Scientist: The target is segregation and condensation protein B from Campylobacterales, possibly just one domain of it: MNDEEINIMVLLLAISKMENNETLKDVMFQLENAGAFSLKESKKLIKELKNNKLIIDDKLSFSGIQKAKEAEKFFKI

The starting nanobody, numbered sequentially along its chain, is: EVQLVESGGGLVQPGGSLRLSCAASGFTFSSANMAWFRQAPGKEREFVAESFSEDDTVYGASVVGRFTMSRDDSKNTVYLQMNSLRAEDTAVYYCAARTSSTGRNSGGYWGQGTLVTVSS

Predicted starting complex, target first:
């Protein structure tokens, strides 16, 4: 599994844990501040998630939720 | 009022086929993301398929190549054609919908389910 695949899983998991008052932008800043990856990388990955329809209307699709559950199992959390 | 009503479940032999339907009402169907899920007794609910449009569908790994989801926007209906059925496909199958107005934490709209039993 390459770094991009790991970062996608981290991002999906972070989005799945968003509080109701948070935006995707908040998540991207949180990940950068935590040292996971840059804001620029987050924007690239968000665009990819939207292109693959894992994000629709700034929310996870059913497929996006499934991928987030798989990421949760992968990280055993 | 949103309603999703599944039908077409039943008893079928291994290797057989079955077609499920889900009639939807109470929302703008053409703009909705429609999905099928299933849940076997004692197991977690499993993603089966999601349709984004009449031509854009993704499948769960356990069913790819055997199941085909389709939608007919003129009839507000989604279908699941299940071929080459196996015992492990035995489950209650649920139709689900998410719209642009669906809250992130709501989980969408869900039907009551239809039972599929694959047994000789």
């Amino acid at each position: 599994m390459n770094d991009e695949e790991i970062n996608i899983m981290v991002l999906l998991l972070a989005i799945s844990k968003m509080e109701n008052n948070e935006t995707l932008k908040d998540v991207m800043f949180q990940l950068e501040n935590a040292g996971a990856f840059s804001l620029k990388e987050s924007k690239k990955l968000i665009k990819e998630l939207k292109n693959n329809k894992l994000i629709i209307d700034d929310k996870l699709s059913f497929s996006g939720i499934q991928k987030a559950k798989e990421a949760e199992k992968f990280f055993k959390i | 009022e949103v309603q999703l009503v599944e039908s077409g479940g039943g008893l079928v032999q291994p290797g057989g086929s079955l077609r499920l339907s889900c009639a939807a009402s109470g929302f703008t169907f053409s703009s909705a993301n429609m999905a099928w899920f299933r849940q076997a007794p004692g197991k977690e609910r499993e993603f089966v398929a999601e349709s984004f449009s009449e031509d854009d569908t993704v499948y769960g790994a356990s069913v790819v190549g055997r199941f085909t989801m389709s939608r007919d926007d003129s009839k507000n209906t989604v279908y699941l054609q299940m071929n080459s059925l196996r015992a492990e496909d035995t489950a209650v199958y649920y139709c689900a919908a998410r719209t642009s107005s669906t809250g992130r934490n709501s989980g969408g709209y869900w039907g009551q389910g239809t039972l599929v039993t694959v047994s000789s």

Colleague: All the structures and binding changes here are a model's predictions, not observations.

Scientist: What does R104P, in the binder's CDR3, do in the first round?

Colleague: Computed binding is essentially unchanged, so the starting design remains the running best. Arg104 lies against the target's Met18 and Lys59 and hydrogen-bonds to the backbone of its Asn20. Proline gives up that bond and the Lys59 contact but touches Met18 and Asn20, suggesting that arginine is dispensable here.

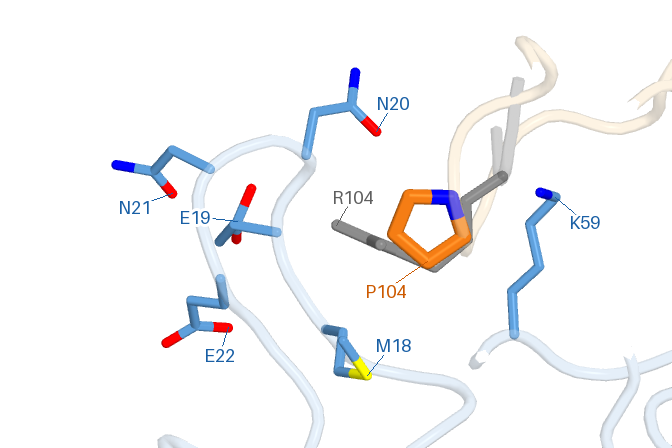
R104P near the target's Met18, Asn20 and Lys59, with the old side chain gray, the new one orange and target residues blue. Only one of the repeated predictions is pictured each time, with dashes for its possible hydrogen bonds; the description keeps to bonds found in a majority of the models.

Scientist: What about E50V in CDR2 together with S100E in CDR3?

Colleague: The pair is predicted to bind far worse. The binder's Glu50 touches the target's Phe62 and hydrogen-bonds to Ser63 and the backbone of both, while its Ser100 makes a backbone hydrogen bond to the target's Lys59. Valine's side chain cannot hydrogen-bond, but the variant has no reliable placement, and neither mutation can be blamed individually.

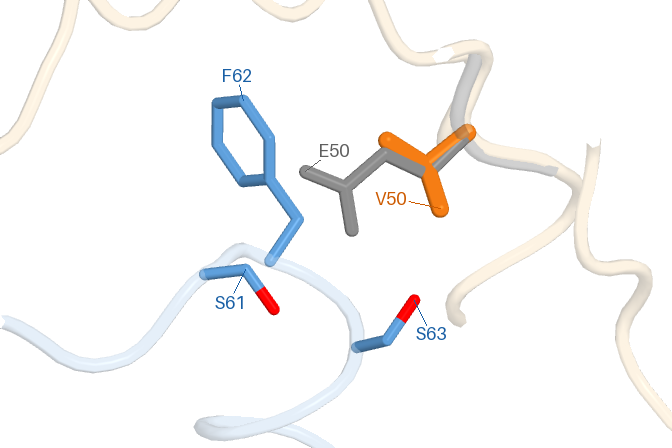
E50V, laid onto the earlier design's pose, beside the target's Ser61, Phe62 and Ser63.

Scientist: And F52Y in CDR2, combined with R98Y in CDR3?

Colleague: That brings a large predicted loss. In the running best, Phe52 rests against the target's Lys53 and Ser61, and Arg98 against its Phe62, close to the like-charged Lys59. Tyrosine removes that charge, but the model cannot settle on a complex, so the cause stays unclear.

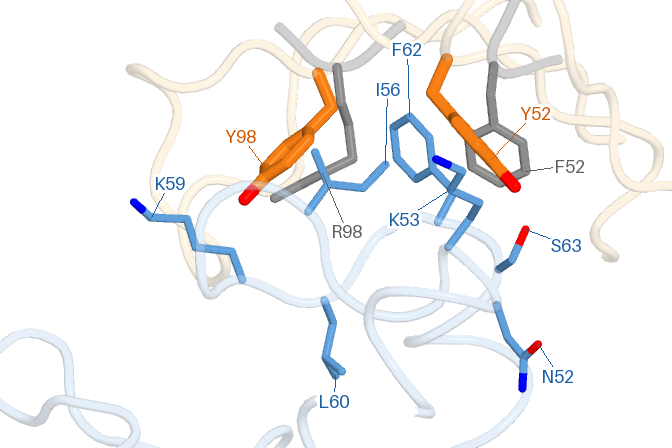
F52Y and R98Y among the target's Lys53, Ile56, Lys59 and Phe62.

Scientist: How does A96Y, at the base of CDR3, fare?

Colleague: Computed binding goes down sharply. The binder's small Ala96 sits directly against the target's Phe62. No dependable pose emerges with tyrosine, whose ring plausibly takes space that Phe62 needs.

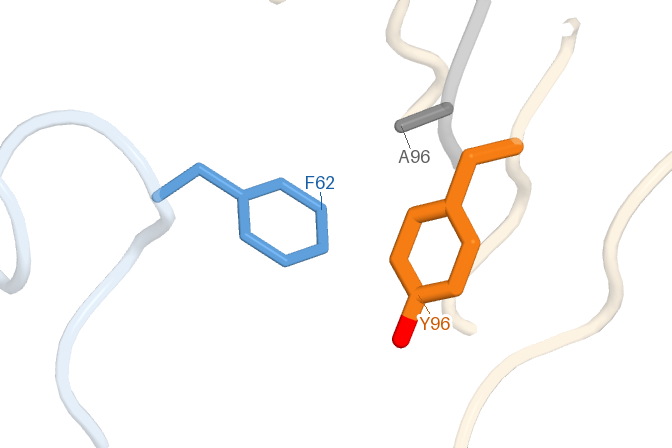
A96Y beside the target's Phe62.

Scientist: What happens with F52A?

Colleague: It is expected to reduce affinity. Alanine removes the binder ring that meets the target's Lys53 and Ser61. The variant's position is uncertain, but losing that broad nonpolar surface is a likely cost.

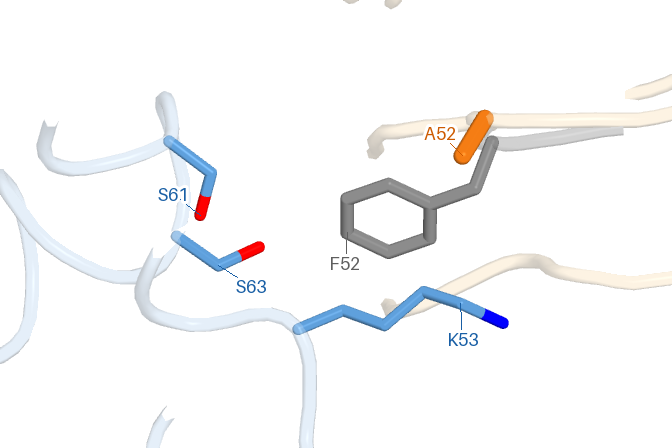
F52A, laid onto the earlier design's pose, near the target's Lys53, Ser61 and Ser63.

Scientist: Next is D56E in CDR2, along with R98Q.

Colleague: This is a predicted gain, and both mutations enter the running best. Glu56 keeps aspartate's salt bridge to the target's Lys53 and, being longer, also nestles against it. Gln98 removes the positive charge near the target's Lys59, retains the Phe62 contact, touches Ser61 and hydrogen-bonds to the backbone of Leu60 and Phe62. Both look chemically helpful, but their shares cannot be separated.

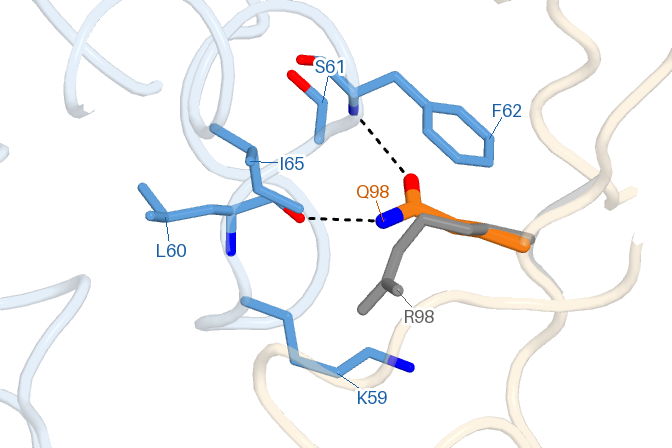
R98Q alongside the target's Lys59, Leu60, Ser61 and Phe62.

Scientist: What does A35V in CDR1 do to that design?

Colleague: It is predicted to bind much worse. Like Ala96, the binder's Ala35 touches the target's Phe62. With valine the model finds no convincing arrangement, which suggests that even a small branched side chain crowds the ring.

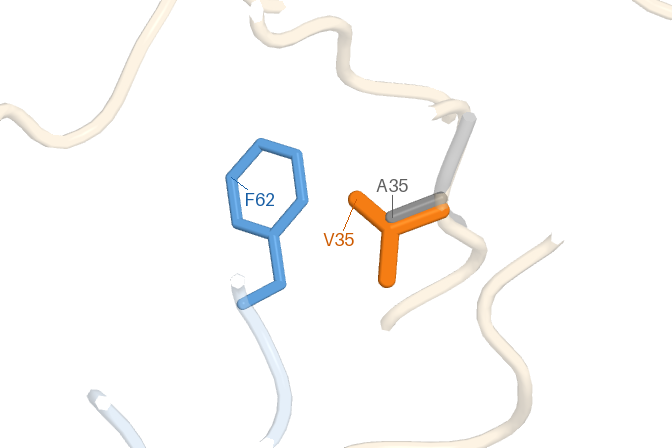
A35V next to the target's Phe62.

Scientist: And A96R?

Colleague: Computed binding goes down. Arginine still touches the target's Phe62, but the binder's Gln98 loses its contact with Ser61 and its hydrogen bond to the Phe62 backbone. The longer side chain may disturb how CDR3 meets this stretch of the target.

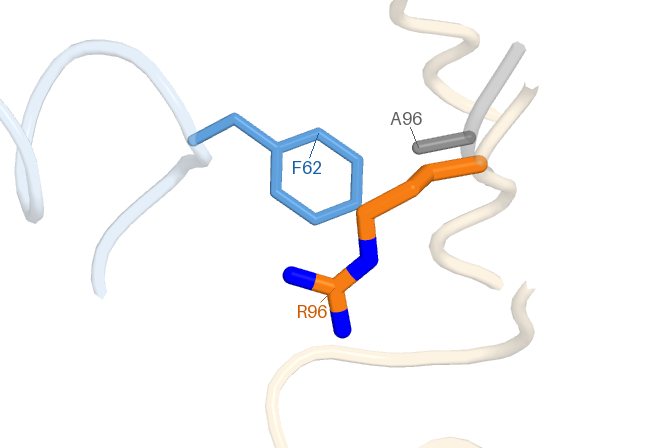
A96R beside the target's Phe62.

Scientist: Where does T57Q, in CDR2, leave things?

Colleague: It is expected to enhance affinity and joins the running best. Neither threonine nor glutamine holds a steady contact with the target. Elsewhere, the binder's framework Phe47 gains contacts with the target's Phe62 and Ser63. The effect may be indirect, though the contacts do not show how it arises.

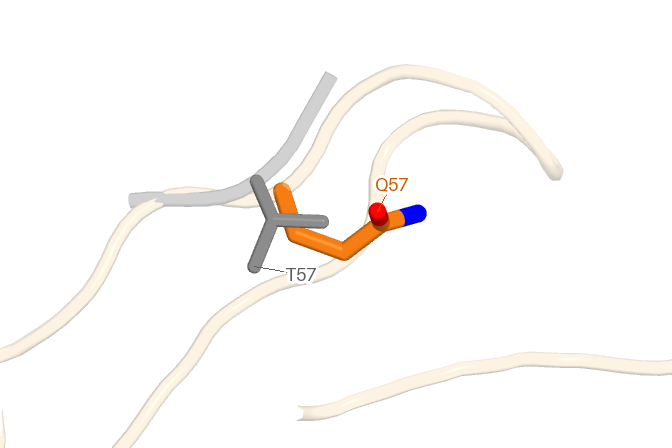
T57Q, with no target residue close enough to be drawn.

Scientist: What about F52D?

Colleague: The predicted loss is large. In the running best, Phe52 lies against the target's Lys53 and Ile56. Aspartate forms a salt bridge with Lys53, while the binder's Asn33 reaches Ile56 and its Glu50 hydrogen-bonds to Ser61. However, the ring's packing is gone, as is Gln98's bond to the target's Phe62 backbone. The new polar contacts apparently cannot replace the aromatic surface.

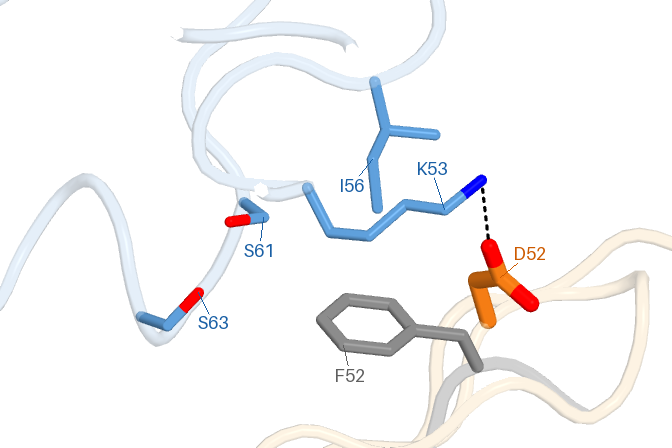
F52D near the target's Lys53, Ile56, Ser61 and Ser63.

Scientist: How does A96E compare with the running best?

Colleague: It is predicted to bind worse. Glutamate keeps the contact with the target's Phe62, and the binder's Asn105 picks up one with Ser16. But Gln98 loses its bond to the Phe62 backbone, and the binder's Glu44 loses a salt bridge to the target's Lys73. With tyrosine and both charges disfavored at 96, size looks like the shared problem.

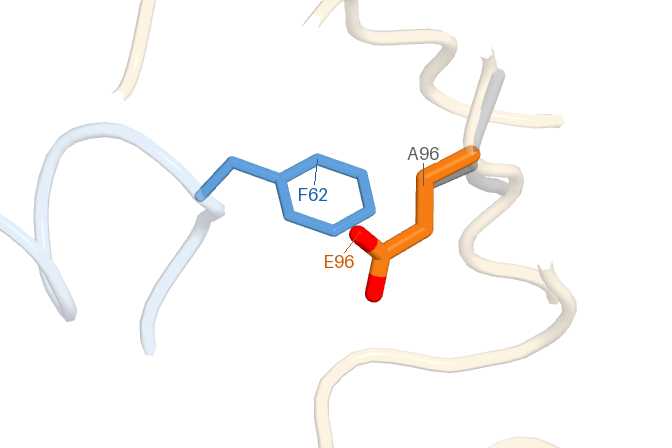
A96E beside the target's Phe62.

Scientist: And T102D, in CDR3?

Colleague: Predicted affinity holds about level, so the running best keeps threonine. Either residue hydrogen-bonds through its backbone to the target's Lys59, which may explain the tolerance. Aspartate adds no salt bridge, and the binder's Phe47 loses its contacts with the target's Phe62 and Ser63 without an evident cost.

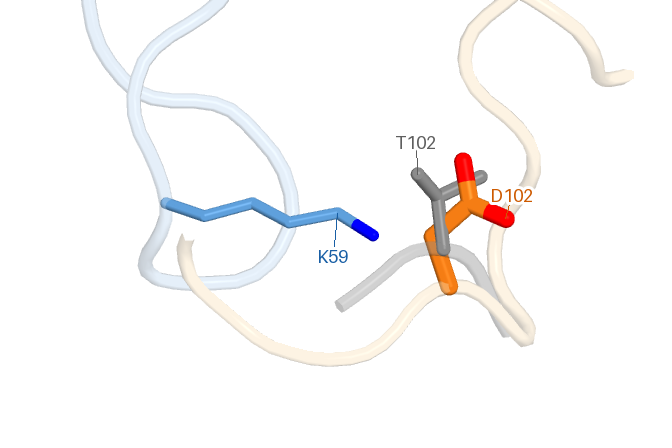
T102D next to the target's Lys59.

Scientist: What does F52Y do on its own?

Colleague: It is expected to reduce affinity. Tyrosine preserves the contacts with the target's Lys53 and Ile56 and adds a hydrogen bond to Ser63, so the contacts alone do not explain the result. Perhaps the hydroxyl costs more to shield from water than the bond returns.

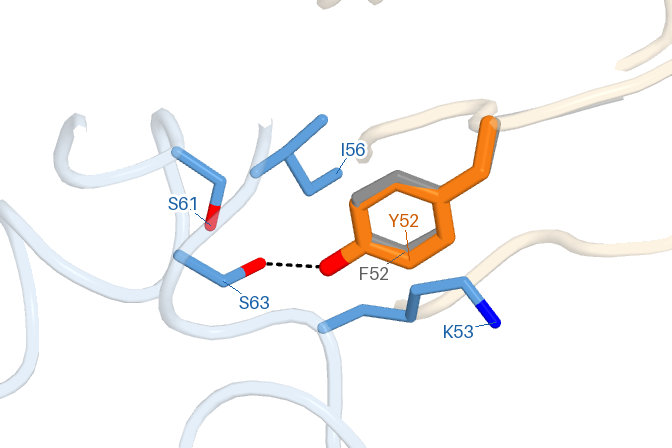
F52Y among the target's Lys53, Ile56, Ser61 and Ser63.

Scientist: What comes of E50Y?

Colleague: Computed binding drops steeply. The model cannot place this variant with confidence. A bulky ring probably cannot reproduce the hydrogen bonds that the binder's Glu50 makes to the target's Ser63 and the backbone of Phe62 and Ser63.

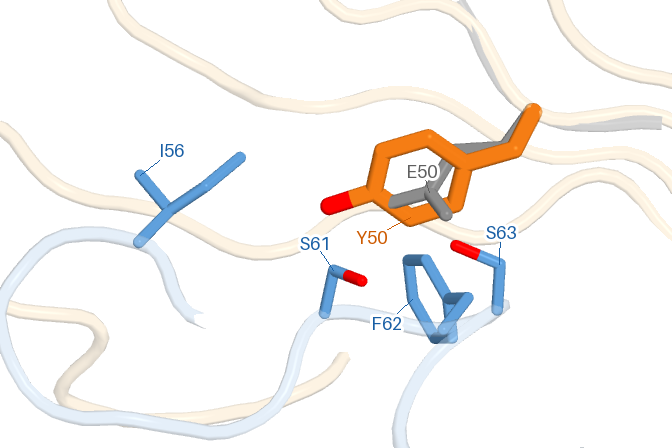
E50Y, laid onto the earlier design's pose, near the target's Ile56, Ser61, Phe62 and Ser63.

Scientist: And A96R again, now with Gln57 present?

Colleague: Once more it is a predicted loss. Arginine touches the target's Phe62, while the binder's Gln98 again lets go of Ser61 and the Phe62 backbone. The mutation in CDR2 does not seem to make room for it.

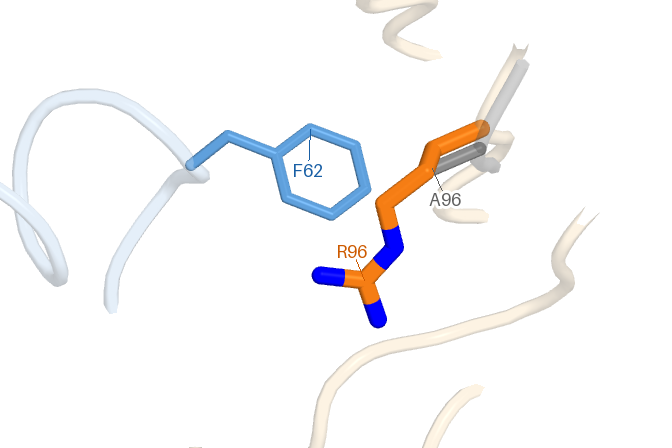
A96R against the target's Phe62.

Scientist: What about the neighboring CDR3 position, with A97P?

Colleague: That is expected to reduce affinity greatly. The binder's Ala97 only grazes the target's Phe62, so lost contact explains little, and the variant yields no trustworthy complex. Proline restricts the backbone and removes an amide hydrogen, which could distort the base of CDR3.

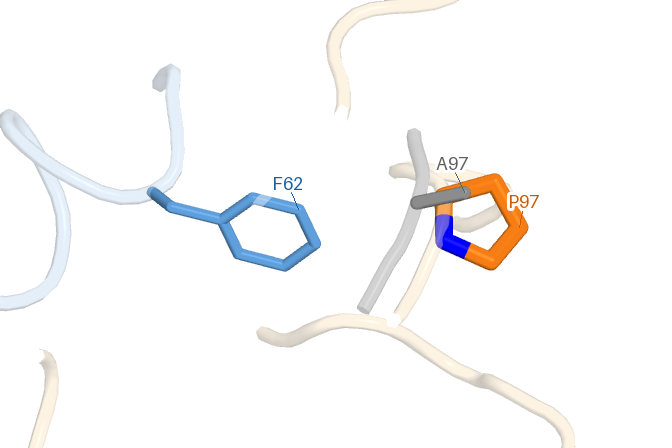
A97P near the target's Phe62.

Scientist: How does E50Q fare?

Colleague: It is predicted to bind far worse. Glutamine is nearly glutamate's size, yet the binding mode becomes uncertain. It replaces one charged, hydrogen-bond-accepting oxygen with a neutral donor group. Together with the valine and tyrosine variants, this suggests that the target's Phe62 and Ser63 favor the carboxylate itself.

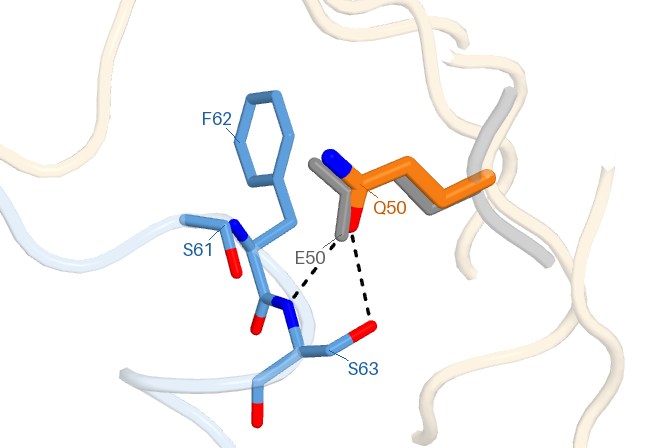
E50Q beside the target's Ser61, Phe62 and Ser63.

Scientist: And T99D, in CDR3?

Colleague: Computed binding goes up, making this the running best. Aspartate keeps threonine's backbone hydrogen bond to the target's Lys59. The binder's Ser100 gains a backbone bond to the target's Asp57, its Thr102 settles against Lys59, and its Asn33 meets Ile56. The loop may sit better overall, despite losing Gln98's bond to the Phe62 backbone, and the Glu44 salt bridge to Lys73 also goes. Losing those two therefore need not mean a predicted loss.

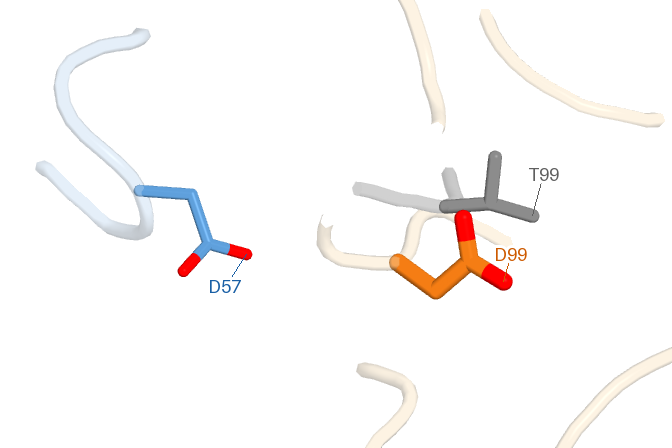
T99D near the target's Asp57.

Scientist: Which design is best overall?

Colleague: The one carrying D56E, T57Q, R98Q and T99D, which has a confidently modelled interface and is predicted to bind far better than the start: EVQLVESGGGLVQPGGSLRLSCAASGFTFSSANMAWFRQAPGKEREFVAESFSEDEQVYGASVVGRFTMSRDDSKNTVYLQMNSLRAEDTAVYYCAAQDSSTGRNSGGYWGQGTLVTVSS

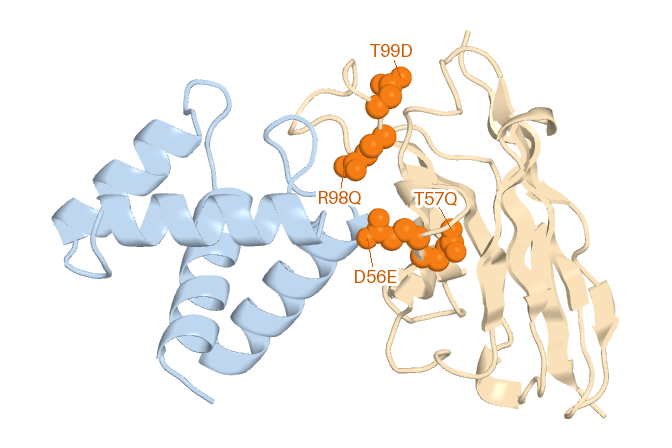
The whole final complex, with the target pale blue, the binder pale orange and side chains that differ from the start as orange spheres.

Scientist: So what does this target want from a binder?

Colleague: The predictions favor a close fit around the target's Phe62, formed by small alanines at binder positions 35 and 96 and the framework rings of Phe37 and Phe47. They favor glutamate at 50, hydrogen-bonding to the target's Phe62 and Ser63, and phenylalanine at 52, against its Lys53 and Ile56.

Around that core, the best design pairs Glu56 with the target's Lys53 and places neutral Gln98 along its Leu60 to Phe62 stretch, though those mutations are only assessed together. Gln57 and Asp99 are each favored, apparently indirectly, and the CDR3 backbone hydrogen-bonds to the target's Asp57 and Lys59. Positions 102 and 104 seem more forgiving.

The predictions argue against enlarging 35 or 96, putting proline at 97, removing the carboxylate at 50, or replacing Phe52, even with a residue that adds a salt bridge or hydrogen bond.